Designing a minibinder for a bacterial metal-binding protein

The target is a metal-binding protein from Pseudomonadota.

Target sequence: MSRNRLIKCLSGGLLAAYSLSALAAPTIDVHSDPNCGCCSDWVAHLEEAGFDVNHHRDGDVRAIKMANGVSPELASCHTALVDGYVIEGHVPASDIKRLLEERPDVVGLTVPGMPHGSPGMETGRVDDYAVLSWTRNDSPPAIFSEYTQ

Starting binder sequence: MKKKEYEKLADEIMKGYVGAYGGGSSLKKVIEEKLDELDENKAEDFLLSISEYMSKGDKIDILEIGLDYIKKHPDKKYKKLYKKVKKKLKKLR

Predicted complex (target, then binder):
């Protein structure tokens, strides 16, 4: 959001006009291998939630993970970038929205692997899984959200 | 192969696709390498059974990889399998 937003004025009225009408969803750049149907289904989930998504299927996903601090234990099938954050794997759109609202001092969020029942992984089975955040230091990843039966 | 064994194999393929320490291998490469090992009847079991444990998008990809593999390997007599895979893809799309 810039000071040039289409919202008329925060200072002149109720904050309700400021909070809703001028907010464009940030663009998410998603990187995957060419043959990743679950990645495409995840992209659809983000688009349904209001994100604008650029899906790149022709890059070196491994190099992108390495450049962005995605270690093997954090890894999933795709890596996305949004507003300086890394989003690794099948992270629910609601958690991405919370990340961008709260703006914690983390590298990003990950759902390691491809848990059944996570967004884009609707296989008919449902795993328990967590969304983890991580930092550049040696501290263990922290739980950002949990999805349990 | 039993259904439970195909479910485990599907999970192992997708886990290997992600890779433990540097991202995943291409799904196309993993599926094609498996198809190279199998005769026609086992290839049918593999493609049609394993895809049932995948998400819709991955199921479509695996079956499309199978069709492309058959077209590229005419020395393998997959004519019956080609028809079955095309029929299944039509239902998914």
């Amino acid at each position: 959001m810039s000071r040039n937003r289409l919202i008329k004025c925060l200072s002149g009225g109720l904050l309700a006009a400021y909070s809703l009408s001028a907010l464009a969803a940030p663009t998410i750049d998603v990187h995957s291998d060419p043959n990743c149907g679950c990645c495409s289904d995840w992209v659809a989930h983000l688009e349904e939630a209001g994100f604008d998504v650029n899906h790149h299927r022709d890059g070196d996903v491994r190099a992108i993970k390495m450049a962005n601090g995605v270690s093997p234990e954090l890894a999933s099938c795709h890596t996305a970038l949004v507003d300086g954050y890394v989003i690794e794997g099948h992270v629910p759109a609601s958690d991405i929205k919370r990340l961008l609202e709260e703006r914690p001092d983390v590298v990003g969020l990950t759902v390691p692997g491809m848990p059944h029942g996570s967004p884009g992984m609707e296989t008919g089975r449902v795993d328990d899984y967590a969304v983890l955040s991580w930092t550049r230091n040696d501290s263990p990843p922290a739980i950002f959200s949990e999805y349990t039966q | 192969m039993k259904k439970k064994e195909y479910e485990k194999l599907a999970d192992e393929i997708m886990k290997g696709y992600v890779g433990a320490y540097g991202g995943g291998s291409s799904l196309k490469k993993v599926i094609e390498e498996k198809l190279d090992e199998l005769d026609e009847n086992k290839a049918e079991d593999f493609l049609l059974s394993i895809s049932e444990y995948m998400s819709k998008g991955d199921k479509i990809d695996i079956l499309e990889i199978g069709l492309d593999y058959i077209k590229k390997h005419p020395d393998k007599k997959y004519k019956k399998l080609y028809k079955k895979v095309k029929k299944k893809l039509k239902k998914l799309r």

All structures and outcomes here come from computation, with nothing measured by experiment.

The first candidate changes binder Gly23 to Arg, Leu27 to Pro, Ser55 to Met and Gly57 to Ala. Gly57, in helix 4, hydrogen-bonds through its backbone to target Asp41. The others only brush the target: Gly23 at Arg62, Leu27 at Asn35, and Ser55 around Met121. So if I introduce these mutations, does binding go down?

Prediction: Yes, it drops sharply, and no reliable complex emerges. Proline may disrupt helix 2, though any of the four could be responsible. The starting design remains the reference, the best so far, on which each candidate builds.

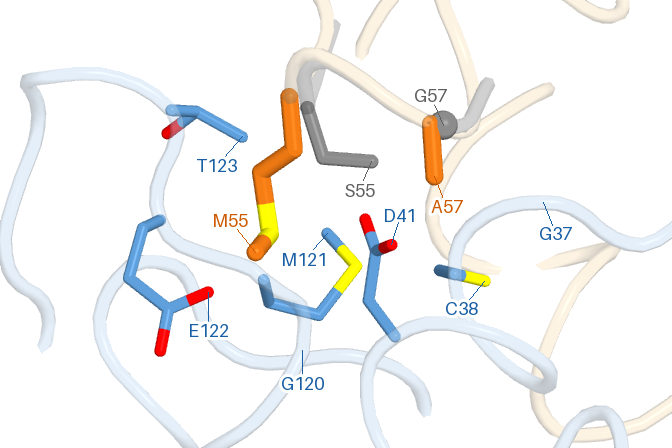
Ser55 to Met and Gly57 to Ala overlaid on the reference pose near target Asp41 and Met121, with old side chains gray, new ones orange and target residues blue. Each close-up shows one of several predicted models, with close polar atoms joined by dashes; some don't hold up in repeat predictions, and the text doesn't count them.

In binder helix 1, Tyr17 rests against target Asp33 and Cys36 and hydrogen-bonds to the Asn35 backbone, while Ala20 has no lasting contact. How would you categorise Tyr17 to Val with Ala20 to Ser: affinity-enhancing, affinity-reducing or affinity-neutral?

Prediction: Strongly affinity-reducing, so the reference stands. The binder finds no convincing placement, perhaps because valine lacks tyrosine's reach and hydrogen-bonding group.

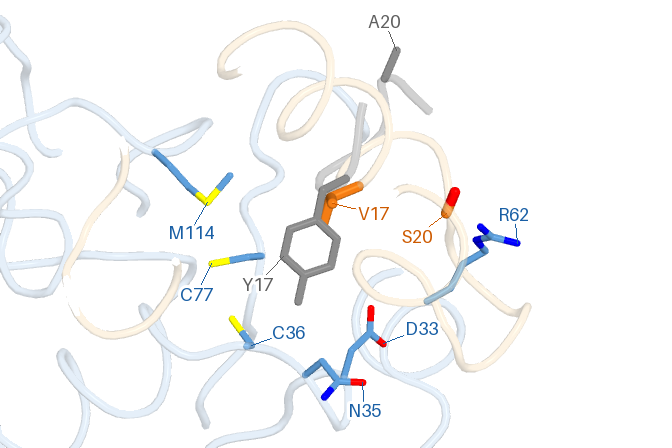
Tyr17 to Val and Ala20 to Ser overlaid on the reference pose near target Asp33, Asn35 and Cys36.

Binder Asp11, also in helix 1, hydrogen-bonds to target His116 and forms a salt bridge with Arg125. Would ordering Asp11 to Phe, plus Tyr17 to Leu beside target Asp33 and Cys36, give me a better binder than I have now?

Prediction: No, a much worse binder, with no dependable docking. Neither new side chain can hydrogen-bond, which probably costs polar contacts at both sites.

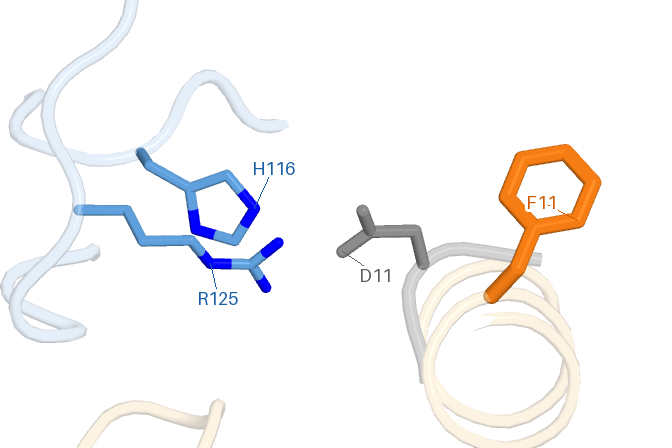
Asp11 to Phe overlaid on the reference pose near target His116 and Arg125.

Binder Met14 lies against target Met114, Ala20 has no regular partner, and Lys28 in helix 2 grazes target Asn35. What is your best estimate: do Met14 to Lys, Ala20 to Gly and Lys28 to Glu together strengthen, weaken or preserve binding?

Prediction: They weaken it greatly, by this estimate, leaving the bound arrangement uncertain. Lysine may bring an unwelcome charge to a nonpolar contact, and glycine may loosen helix 1.

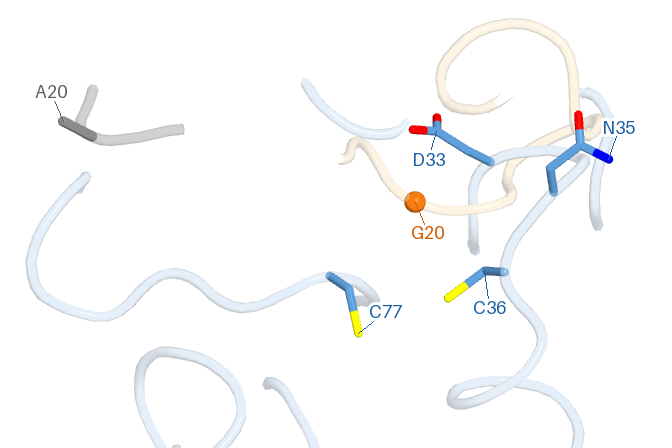
Ala20 to Gly overlaid on the reference pose near target Asp33, Asn35, Cys36 and Cys77.

Binder Glu7, in helix 1, forms a salt bridge with target Arg125, and Tyr21, in the following loop, leans on target Pro72. Does changing Glu7 to Asp and Tyr21 to His render the binder less effective?

Prediction: Yes, far less effective, and no trustworthy pose results. The shorter acid may struggle to reach the arginine, and histidine offers the proline less hydrophobic surface.

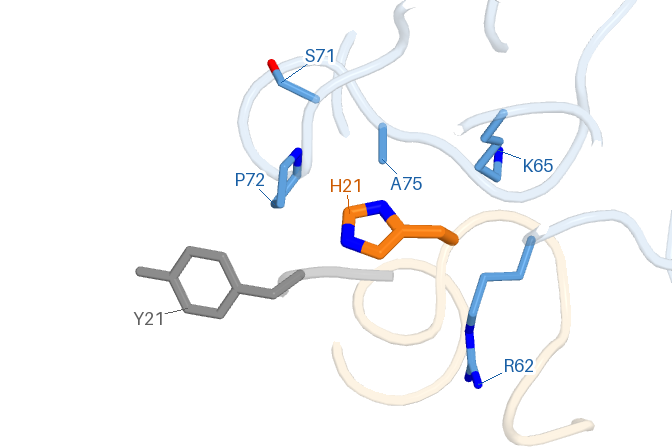
Tyr21 to His overlaid on the reference pose near target Arg62, Lys65 and Pro72.

Still in the starting binder, Tyr53 in helix 3 skims target His116, Thr123 and Arg125, while Ala20 touches nothing consistently. So if I introduce Ala20 to Asp and Tyr53 to Phe, does binding go down?

Prediction: No, it goes up, and this becomes the reference. Asp20 finds no stable partner, Phe53 only skims target His116 and Thr123, and binder Ile65 loses its packing against target Asn35. These contacts do not explain the gain.

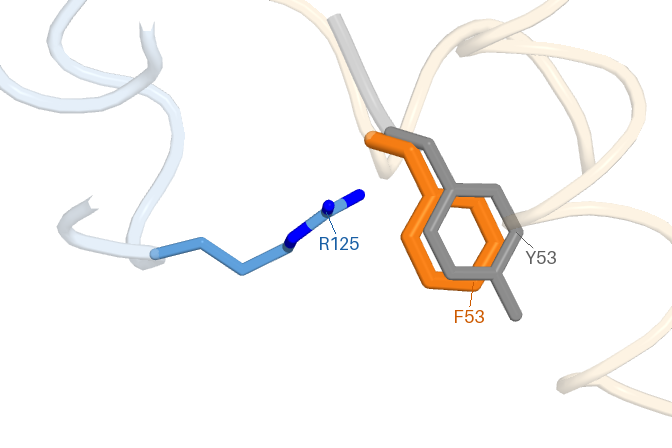
Tyr53 to Phe near target Arg125.

Binder Tyr21 now contacts target Arg62, Lys65, Met66 and Val70 through Pro72, with a hydrogen bond to the Val70 backbone. Binder Asp61, in helix 4, hydrogen-bonds to the target backbone at Cys36 and Gly37, while Tyr17 and Phe53 sit as described. Are Tyr17 to His, Tyr21 to Leu, Phe53 to Gln and Asp61 to Ser together affinity-enhancing, affinity-reducing or affinity-neutral?

Prediction: Affinity-enhancing, and all four carry forward. His17 meets target Asp33, Leu21 keeps target Pro72, Gln53 stays peripheral, and Ser61 hydrogen-bonds to the backbone of target Asn35. Binder Leu27 and Ile65 also settle against Asn35, so a closer fit around that loop may explain the gain.

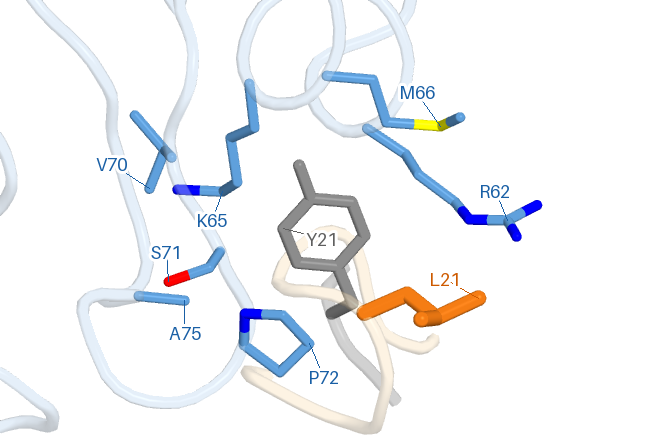
Tyr21 to Leu near target Arg62, Lys65, Val70 and Pro72.

Binder Lys2 near the N-terminus, Gly16 in helix 1 and Gly24 in helix 2 all lack persistent target contacts. Would ordering Lys2 to Ser, Gly16 to Ala and Gly24 to Ser give me a better binder?

Prediction: Yes, a better binder, and the new reference. The new residues make no lasting contacts either, but binder His17 gains packing against target Cys36. Replacing flexible glycines plausibly steadies the helices.

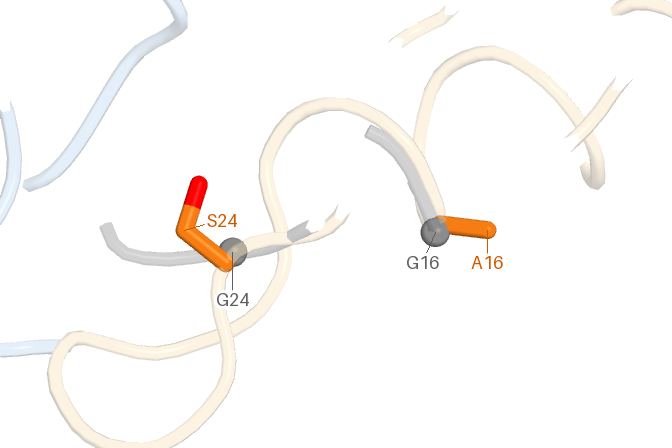
Gly24 to Ser and Gly16 to Ala, with no target residue close enough to draw.

In binder helix 4, Asp58 nestles against target Gly37 and Cys38 and hydrogen-bonds to their backbone, while Ile65 rests on target Asn35. Could you estimate whether Asp58 to Leu with Ile65 to Val strengthens, weakens or preserves binding?

Prediction: It weakens it greatly, by this estimate. Leu58 still touches target Cys38 but loses the hydrogen bonds, and Val65 hardly reaches Asn35. Binder Met14 gains target His116 and Met121, Val18 trades target Cys77 for Gly113, and Leu21 leaves target Pro72. The added packing apparently cannot make up for the losses.

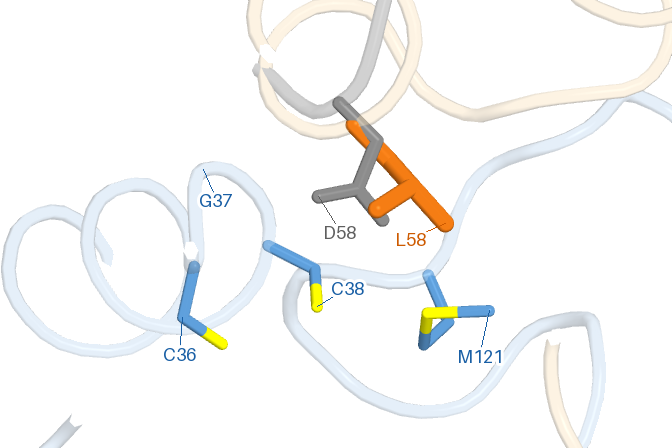
Asp58 to Leu near target Cys36, Gly37, Cys38 and Met121.

Back in the reference, loop residue Ser55 sits against target Met121, and Asp58 holds the target backbone at Gly37 and Cys38. Does changing Ser55 to Ile and Asp58 to Ile make the binder less effective?

Prediction: Yes, much less effective, with no credible bound structure. Losing the aspartate's hydrogen bonds is again a likely cause, though bulk at position 55 could contribute.

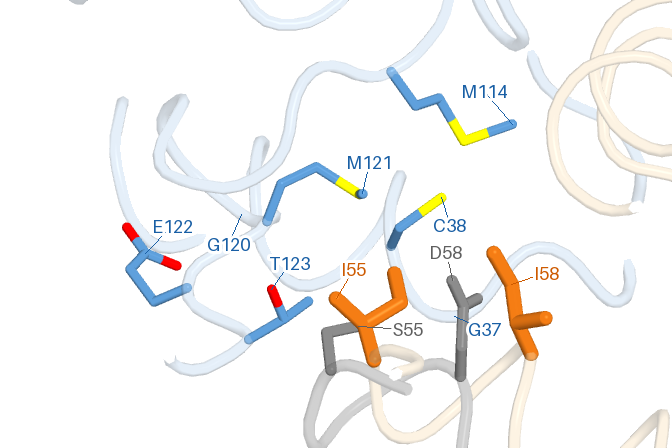
Ser55 to Ile and Asp58 to Ile near target Gly37, Cys38 and Met121.

Binder Val18, in helix 1, tucks among target Ala75, Ser76, Cys77 and Met114, and the Gly57 backbone bonds to target Asp41. If I introduce Val18 to Asn and Gly57 to Ser, does binding go down?

Prediction: Yes, it drops steeply, and the binder cannot be placed reliably. Asparagine may be too polar for that patch, or serine may crowd the approach to Asp41.

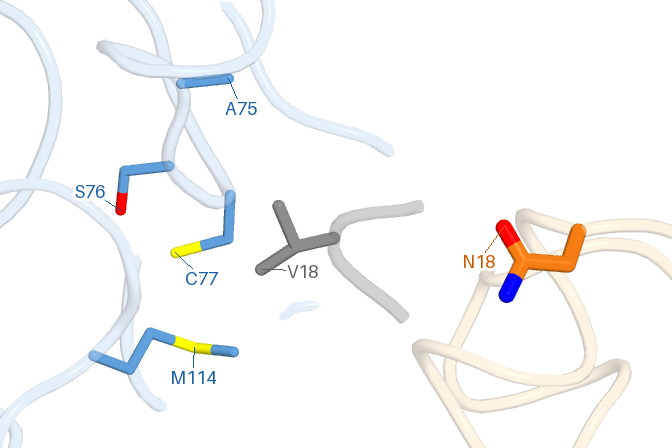
Val18 to Asn overlaid on the reference pose near target Ala75, Ser76, Cys77 and Met114.

Binder Lys15 and Gly19, in helix 1, have no regular target partners, and Leu27 now only brushes target Asp33 and Asn35. How would you categorise Lys15 to Glu, Gly19 to Ala and Leu27 to Met: affinity-enhancing, affinity-reducing or affinity-neutral?

Prediction: Affinity-enhancing, and all three join the reference. Only Met27 even grazes the target, at Asn35. Elsewhere, binder His17 gains target Cys77, Val18 shifts from target Ser76 and Cys77 toward Gly113, and the Ser24 backbone hydrogen-bonds to target Asp33. The benefit seems indirect, perhaps through a firmer helix 1.

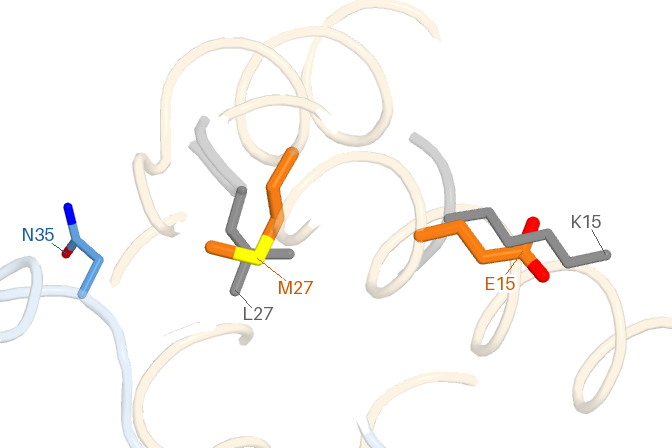
Leu27 to Met and Lys15 to Glu with target Asn35, the old binder overlaid on the new pose.

Binder Glu7 lies against target Arg125, loop residue Gly23 skims target Asp33, Val61 and Arg62, and binder Asp58 bonds to target Gly37 and Cys38. Would ordering Glu7 to Val, Gly23 to Pro and Asp58 to Glu give me a better binder than I have now?

Prediction: No, a much worse binder, with no convincing complex, and none of the mutations is kept. Glutamate retains the charge but may be too long. Proline could also distort the loop, and valine removes an acid beside target Arg125.

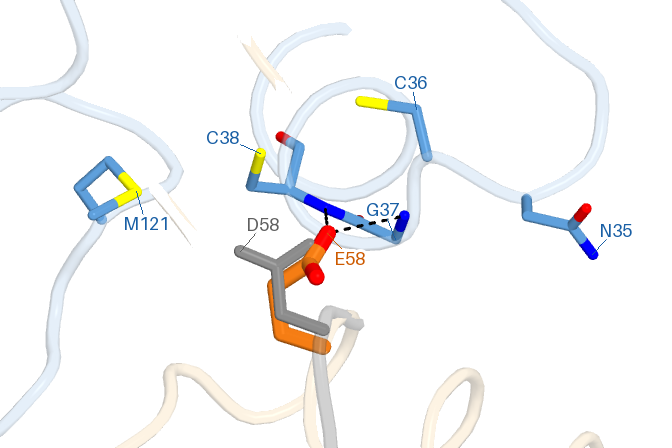
Asp58 to Glu near target Asn35, Cys36, Gly37 and Cys38.

Binder Val30 in helix 2 and Ile50 in helix 3 make no sustained contact with the target. By your estimate, do Val30 to Ile and Ile50 to Thr strengthen, weaken or preserve binding?

Prediction: They strengthen it, by this estimate, so both join the reference. Neither engages the target, but binder Ile65 packs against target Asn35 once more. The helices may sit together differently, though the contacts leave the cause unclear.

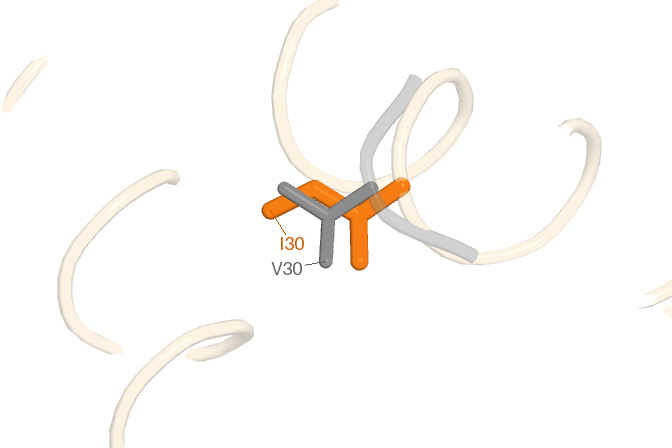
Val30 to Ile, with no target residue close enough to draw.

Binder loop residue Gly22 lightly touches target Asp33, Val61, Lys65, Ser76 and Cys77. Asp58 still holds target Gly37 and Cys38, and Ile65 rests on target Asn35. Do Gly22 to Gln, Asp58 to Phe and Ile65 to Met render the binder less effective?

Prediction: Yes, far less effective, with no dependable pose. Phenylalanine cannot supply the aspartate's hydrogen bonds, and glutamine may crowd the loop.

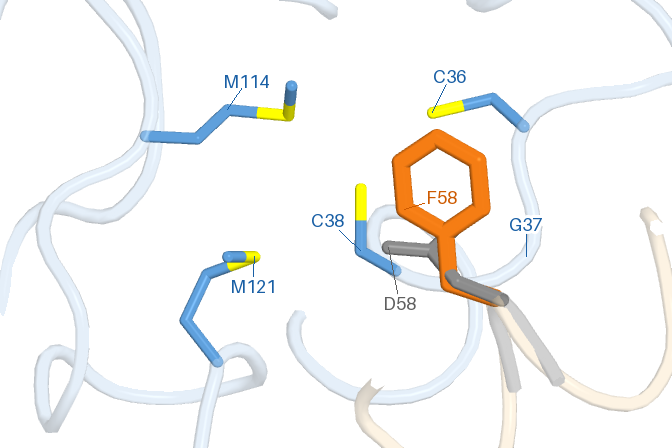
Asp58 to Phe near target Cys36, Gly37, Cys38 and Met121.

The best design overall is the candidate that adds Val30 to Ile and Ile50 to Thr, and it is predicted to bind far better than the start.

Final binder sequence: MSKKEYEKLADEIMEAHVADLGGSSSMKKIIEEKLDELDENKAEDFLLSTSEQMSKGDKISILEIGLDYIKKHPDKKYKKLYKKVKKKLKKLR

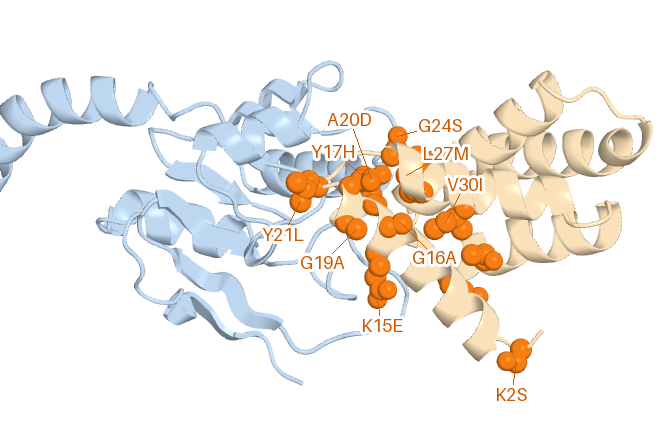
The final complex, with the target pale blue, the binder pale orange and side chains that differ from the start as orange spheres.

What does this target want from a binder? Along helix 1, the predictions favor acidic Glu7 and Asp11 facing target Arg125, with Asp11 also bonding to His116. They favor nonpolar Met14 and Val18 around target Met114, and a polar ring such as His17 beside target Cys36 and Cys77. Next, hydrophobic Leu21 covers target Pro72, and small, polar Ser24 bonds to target Asp33 and Asn35.

In and beside helix 4, they favor Ser55 against target Met121, Gly57 close to target Asp41, Ser61 and Ile65 at target Asn35, and the short carboxylate of Asp58 on the target backbone at Gly37 and Cys38. Every candidate replacing Asp58 fares far worse, although always alongside other mutations. With the same caution, the predictions favor replacing glycines in helices 1 and 2, and avoiding polar residues at positions 14 and 18, aliphatic ones at 17, and prolines at 23 and 27.